Biochemist: The target is a Spo0E family aspartyl-phosphate phosphatase from Paenibacillus, possibly one domain of it.

Its sequence is: MATHDEELFILQKVEELRLRLKRAVGTIKSLSDERVVKLSQELDSYILQLQKKNYLNRAKANNTKRIAKMTEGS

The starting binder is a nanobody: QLQLVESGGGLVQAGGSMRLSCAASGTIGYYVMGWHRQAPGKQRELVAKIVYDFTDEDDSVKGRFTISRDNTKNTVYLQMNSLKVEDTAVYYCAAVDLRSGGQMYWGQGTQVTVSS

Co-folded model of the target and the binder:
Amino acid sequence: MATHDEELFILQKVEELRLRLKRAVGTIKSLSDERVVKLSQELDSYILQLQKKNYLNRAKANNTKRIAKMTEGS
Amino acid sequence: QLQLVESGGGLVQAGGSMRLSCAASGTIGYYVMGWHRQAPGKQRELVAKIVYDFTDEDDSVKGRFTISRDNTKNTVYLQMNSLKVEDTAVYYCAAVDLRSGGQMYWGQGTQVTVSS
């Protein structure tokens, strides 16, 4: 799989999970609700993958800004 | 072991405003953070939560309370406006660690008393 196609898949997954997390946060009654925790953990795993790739690939500067905004303070 | 310390509580008249702070002993960016409250004789209830840039406040306080955070200060806030006597409770900061298997941490609480 080409590195470009792999990064696009990860970016699409991040956006999908972000939207699902937003909806889940609005429905929970418990801070430790499994839906929010699982979605947040899955999202974090993809963000970490993108952070590793951005460290090694500076040609994707625009993506770096977007990921940094989402992971602010992590 | 994350430590959470609430501050900012006290006595306030109905219709007034108050801001609670929750100072964390470490980085909170990968935590689900929230505020709970417990009135006398009642169960502790979730009032507001924040994860990444997503926030939500319970219907009973929506439009009046706003959760926020400042990750550079490792601090979570609860802005409480248009306070009612029924908002009287001990308010607790809580955190769920997303990277360590969902471990939950609690502060010791801060008393909010709303007088009519």

Where does it sit?

Structural biologist: Against two target helices and their connecting loop, from R18 to I47. All structures and binding outcomes here are computed, not measured. Numbering is sequential along each chain, not an antibody scheme.

Biochemist: Each variant alters the best design so far and is compared with it. What does D56E in CDR2 do?

Structural biologist: It is less likely to bind, by the model. D56 touches target V25 and G26, while glutamate keeps only G26. With the charge unchanged, the extra length probably fits poorly.

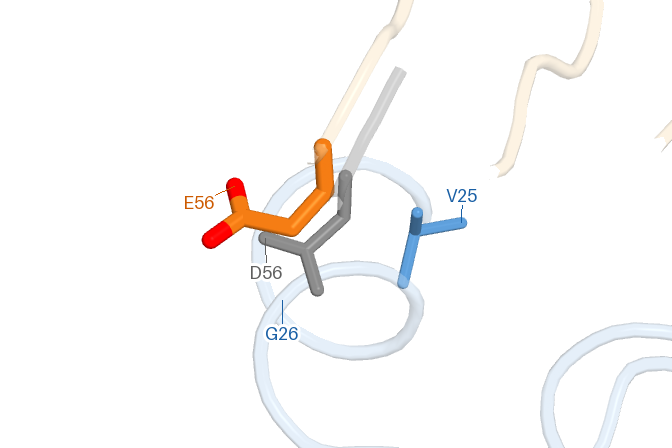
D56E beside target V25 and G26, with the old side chain gray, the new one orange and target residues blue. Each close-up shows one of several predicted models, with close polar atoms joined by dashes; the description keeps to bonds found in a majority of the models.

Biochemist: And Y52F in CDR2 with G101H in CDR3?

Structural biologist: Predicted binding is about the same. Phenylalanine keeps tyrosine's contacts with target L21, S40 and L43, adding D44 and I47. Binder position 101 only grazes target Q41 either way. Neither swap is kept.

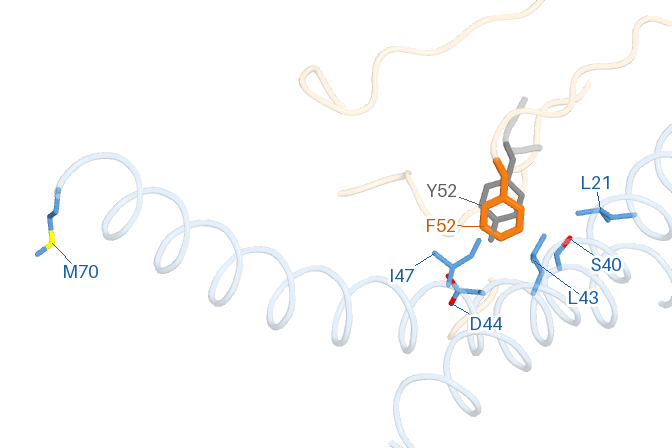
Y52F among target L21, S40, L43, D44 and I47.

Biochemist: What about F54W in CDR2?

Structural biologist: The model makes binding less likely. F54 lies against target R18, L21 and K22, but the tryptophan variant cannot be placed reliably. Its double ring may be too bulky.

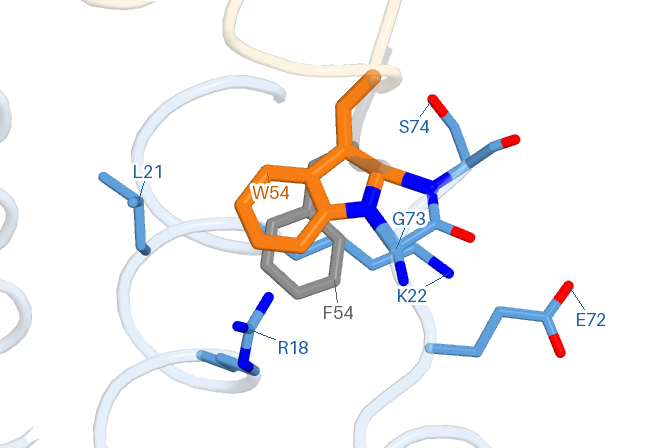
F54W with target R18, L21 and K22.

Biochemist: And F54V?

Structural biologist: About as likely to bind, by the model, so F54 stays. Valine keeps target L21 and K22 and trades R18 for V25, while binder Y52 gains a hydrogen bond to target D44. A ring seems unnecessary at 54.

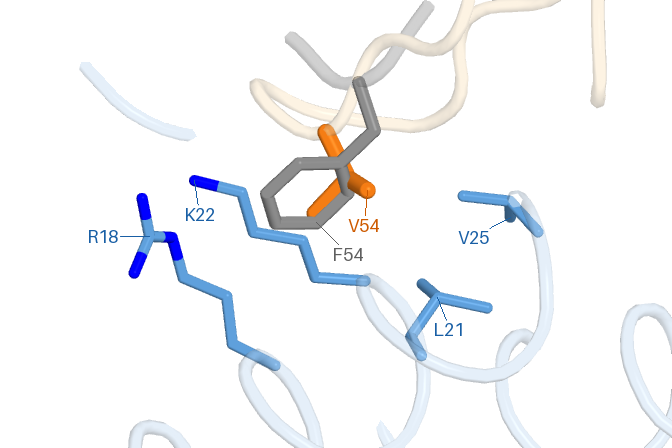
F54V beside target R18, L21, K22 and V25.

Biochemist: How does R99L in CDR3 fare?

Structural biologist: It is predicted to be less likely to bind. Arginine forms a salt bridge with target D44, whereas uncharged leucine finds no lasting contact, which probably explains the drop.

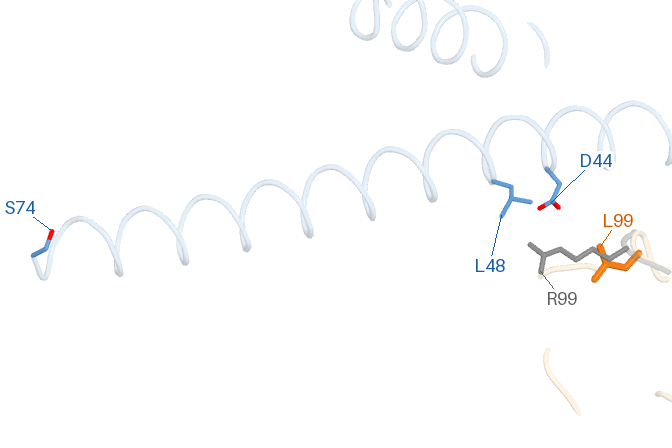
R99L with target D44 and L48.

Biochemist: And next door, L98Q?

Structural biologist: Binding is again less likely, by the model. Leucine rests on target V37 and S40. Glutamine keeps the backbone hydrogen bond to target Q41 and adds a hydrogen bond to S40, but loses V37. The polar gain apparently cannot replace the hydrophobic contact.

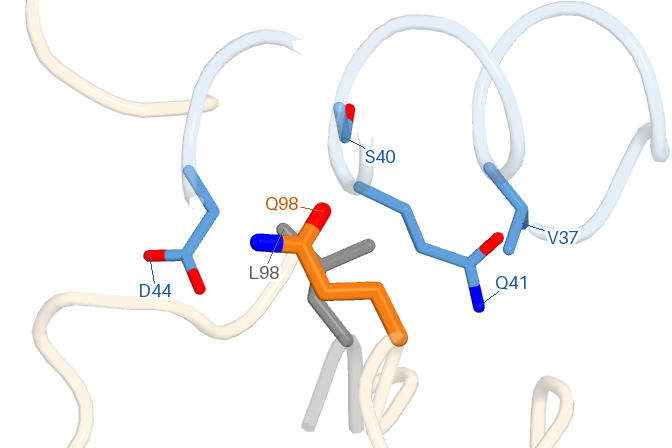
L98Q near target V37, S40 and Q41.

Biochemist: What happens with V32H in CDR1?

Structural biologist: This variant is more likely to bind, by the model, and becomes the best design so far. Valine touches only target L31. Histidine also reaches target V36, V37 and S40, and hydrogen-bonds to S40 and the L31 backbone. Its longer, polar side chain seems to suit the loop's edge.

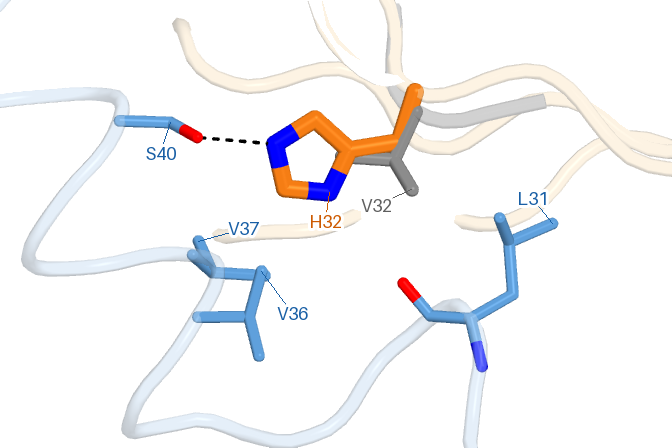
V32H among target L31, V36, V37 and S40.

Biochemist: With H32 in place, what about V51L in CDR2?

Structural biologist: Binding becomes more likely in the model, so L51 is carried forward. Both residues touch target L21 and V25, and leucine may fill that hydrophobic patch better. Meanwhile, binder H32 loses target V36, V37 and its S40 hydrogen bond, suggesting those are dispensable.

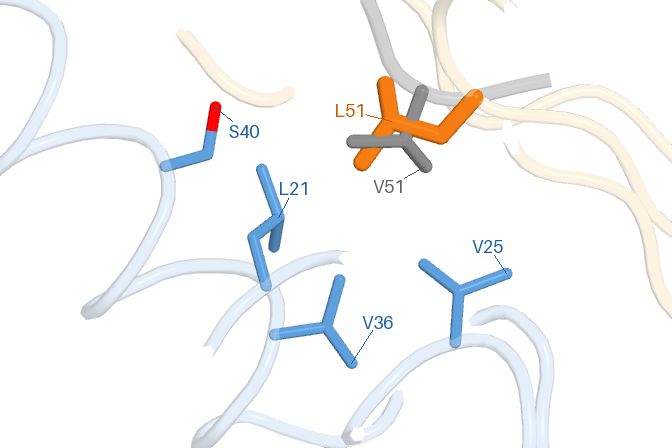
V51L beside target L21 and V25.

Biochemist: And F54M with G102L in CDR3?

Structural biologist: The prediction hardly moves, and neither is kept. Methionine matches phenylalanine's contacts with target R18, L21, K22 and V25. Unlike glycine, L102 touches target S32, D33, E34 and V37, with a backbone hydrogen bond to S32, yet the extra contacts bring no evident benefit.

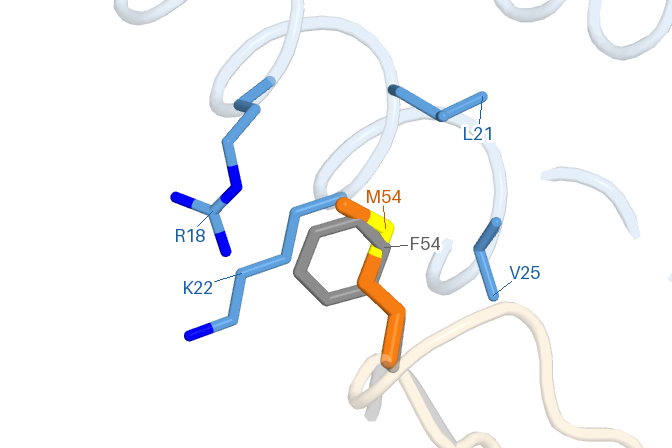
F54M against target R18, L21, K22 and V25.

Biochemist: What about Y52R with V96H in CDR3?

Structural biologist: Together they make binding more likely, by the model, and both join the best design so far. Binder position 52 trades target L21 for L43 and a salt bridge with D44, though it nears the target's positive R18. Position 96 keeps target S32 and loses L31. The salt bridge plausibly helps, but neither swap is tested alone.

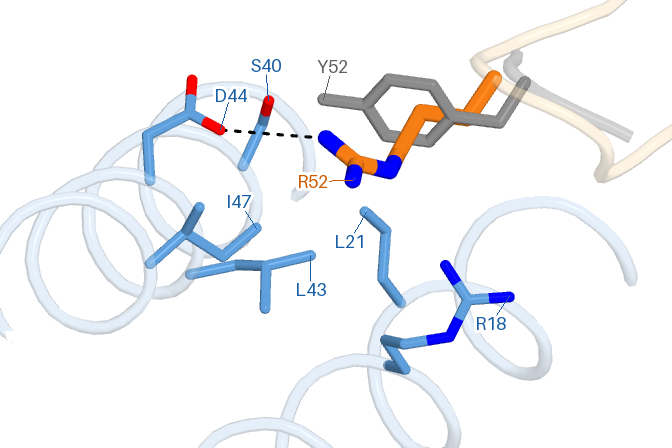
Y52R among target R18, L21, L43 and D44.

Biochemist: How does A95Q in CDR3 fare?

Structural biologist: It is far less likely to bind, by the model. Both residues merely brush target L31, so their contacts don't explain it. Binder L98 loses target S40 and binder G102 its backbone hydrogen bond to target E34, so the larger side chain may disturb CDR3.

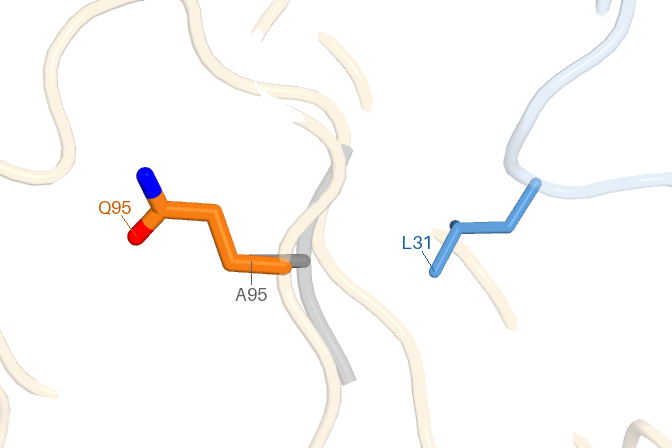
A95Q near target L31.

Biochemist: And K49R with R52K, both in CDR2?

Structural biologist: The model rates this pair less likely to bind. K49 hydrogen-bonds to the backbone of target V25 and I28. Arginine adds a bond to the S30 backbone but brings its charge near target K29, a possible repulsion. K52 retains the bridge to target D44. This variant alone cannot separate the swaps.

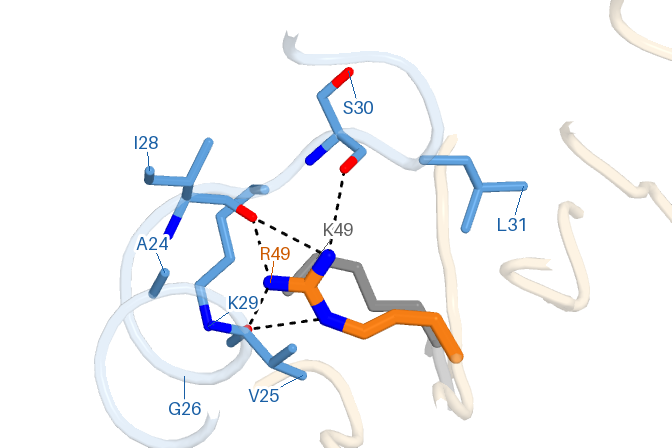
K49R beside target V25, I28, K29, S30 and L31.

Biochemist: What do D97Y and G102Y do in CDR3?

Structural biologist: They leave predicted binding about level and are not kept. D97 only skims target V37, and G102 makes its backbone bond to target E34. Neither tyrosine finds a stable partner on the target.

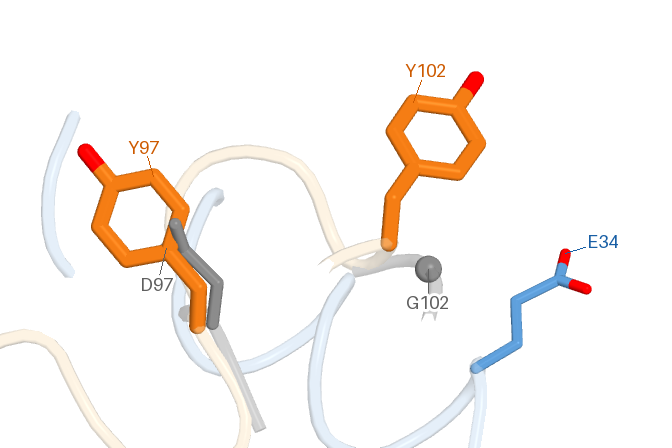
G102Y and D97Y with target E34.

Biochemist: What about H32E?

Structural biologist: Binding is far less likely, by the model. Histidine touches target L31 and hydrogen-bonds to its backbone, while the glutamate variant has no dependable placement. Perhaps the site needs a hydrogen-bond donor, which charged glutamate cannot supply.

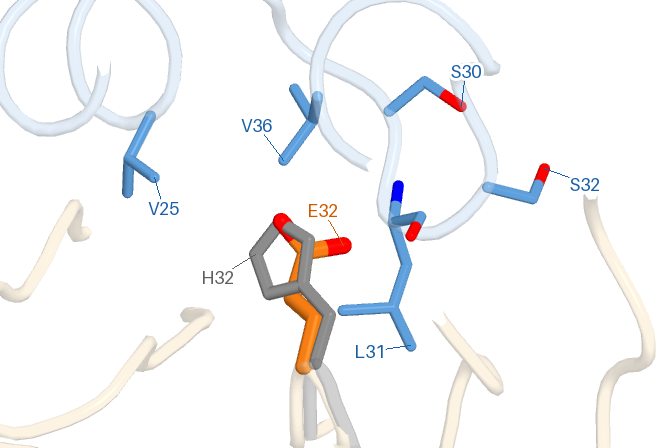
H32E laid onto the earlier design's pose, near target S30, L31 and S32.

Biochemist: And L51W with F54M?

Structural biologist: The model finds this variant far less likely to bind. L51 and F54 both cover target L21 and V25, and with the swaps no convincing arrangement emerges. Tryptophan may overcrowd the patch.

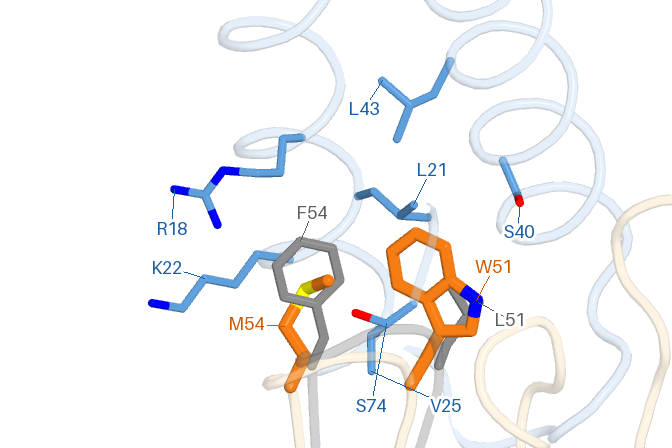
F54M and L51W with target R18, L21, K22 and V25.

Biochemist: What does F54M do alone?

Structural biologist: It is about equally likely to bind, by the model, and F54 stays. Methionine again preserves the contacts with target R18, L21, K22 and V25. That points to L51W as the problem in the previous pair.

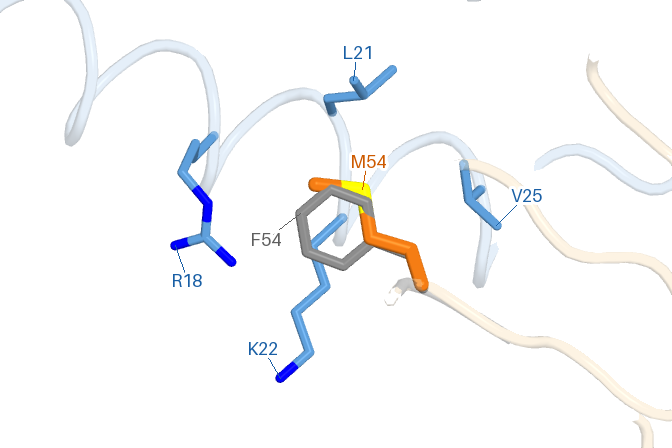
F54M beside target R18, L21, K22 and V25.

Biochemist: And F54Y with R99L?

Structural biologist: Far less likely to bind, the model predicts. Position 54 loses target R18, and position 99 its backbone hydrogen bond to target Q41. The binder shifts, and its D53 loses a salt bridge with target R18. R99L is unfavorable in the starting design, but each swap's share here is unknown.

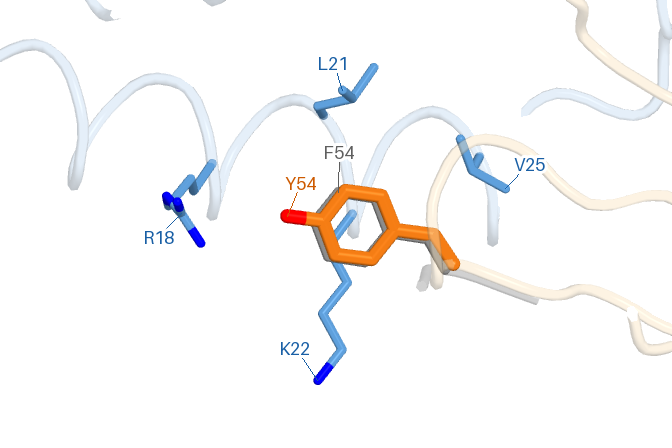
F54Y near target R18, L21, K22 and V25.

Biochemist: What about R52K alone?

Structural biologist: The modelled chance of binding is essentially unchanged, so R52 stays. Lysine keeps target L43 and the D44 salt bridge and adds L21. Either positive residue seems to serve, which implicates K49R in the earlier pair.

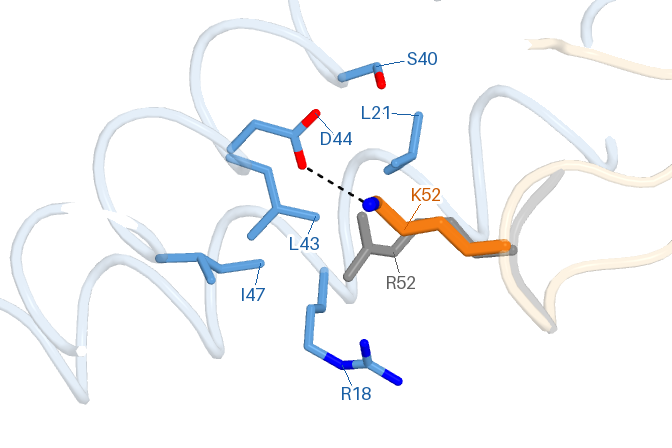
R52K among target R18, L21, L43 and D44.

Biochemist: Which design is best overall?

Structural biologist: The one carrying V32H, V51L, Y52R and V96H. By the model, it is far more likely to bind than the start, and its interface is confidently predicted.

Its sequence is: QLQLVESGGGLVQAGGSMRLSCAASGTIGYYHMGWHRQAPGKQRELVAKILRDFTDEDDSVKGRFTISRDNTKNTVYLQMNSLKVEDTAVYYCAAHDLRSGGQMYWGQGTQVTVSS

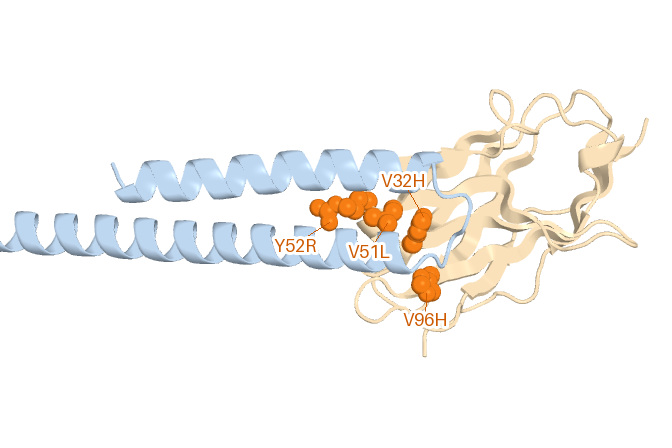
The final complex, target pale blue and binder pale orange, with side chains that differ from the start as orange spheres.

Biochemist: So what does this target want from a binder?

Structural biologist: The predictions favor hydrogen bonds to the backbone in and beside the target's loop, from binder H32 and K49, with a short aspartate at 56. They favor medium-sized hydrophobic cover for target L21 and V25: leucine at binder 51, and phenylalanine or methionine at 54. Along the other helix, they favor binder L98 against target V37, arginine at 99, and a positive residue at 52 facing target D44, though that gain comes paired with binder H96.

They disfavor tryptophan at binder 51 or 54, glutamate at 32 or 56, glutamine at 95 or 98, leucine at 99 and probably arginine at 49. Fit and chemistry appear to matter more than simply adding contacts.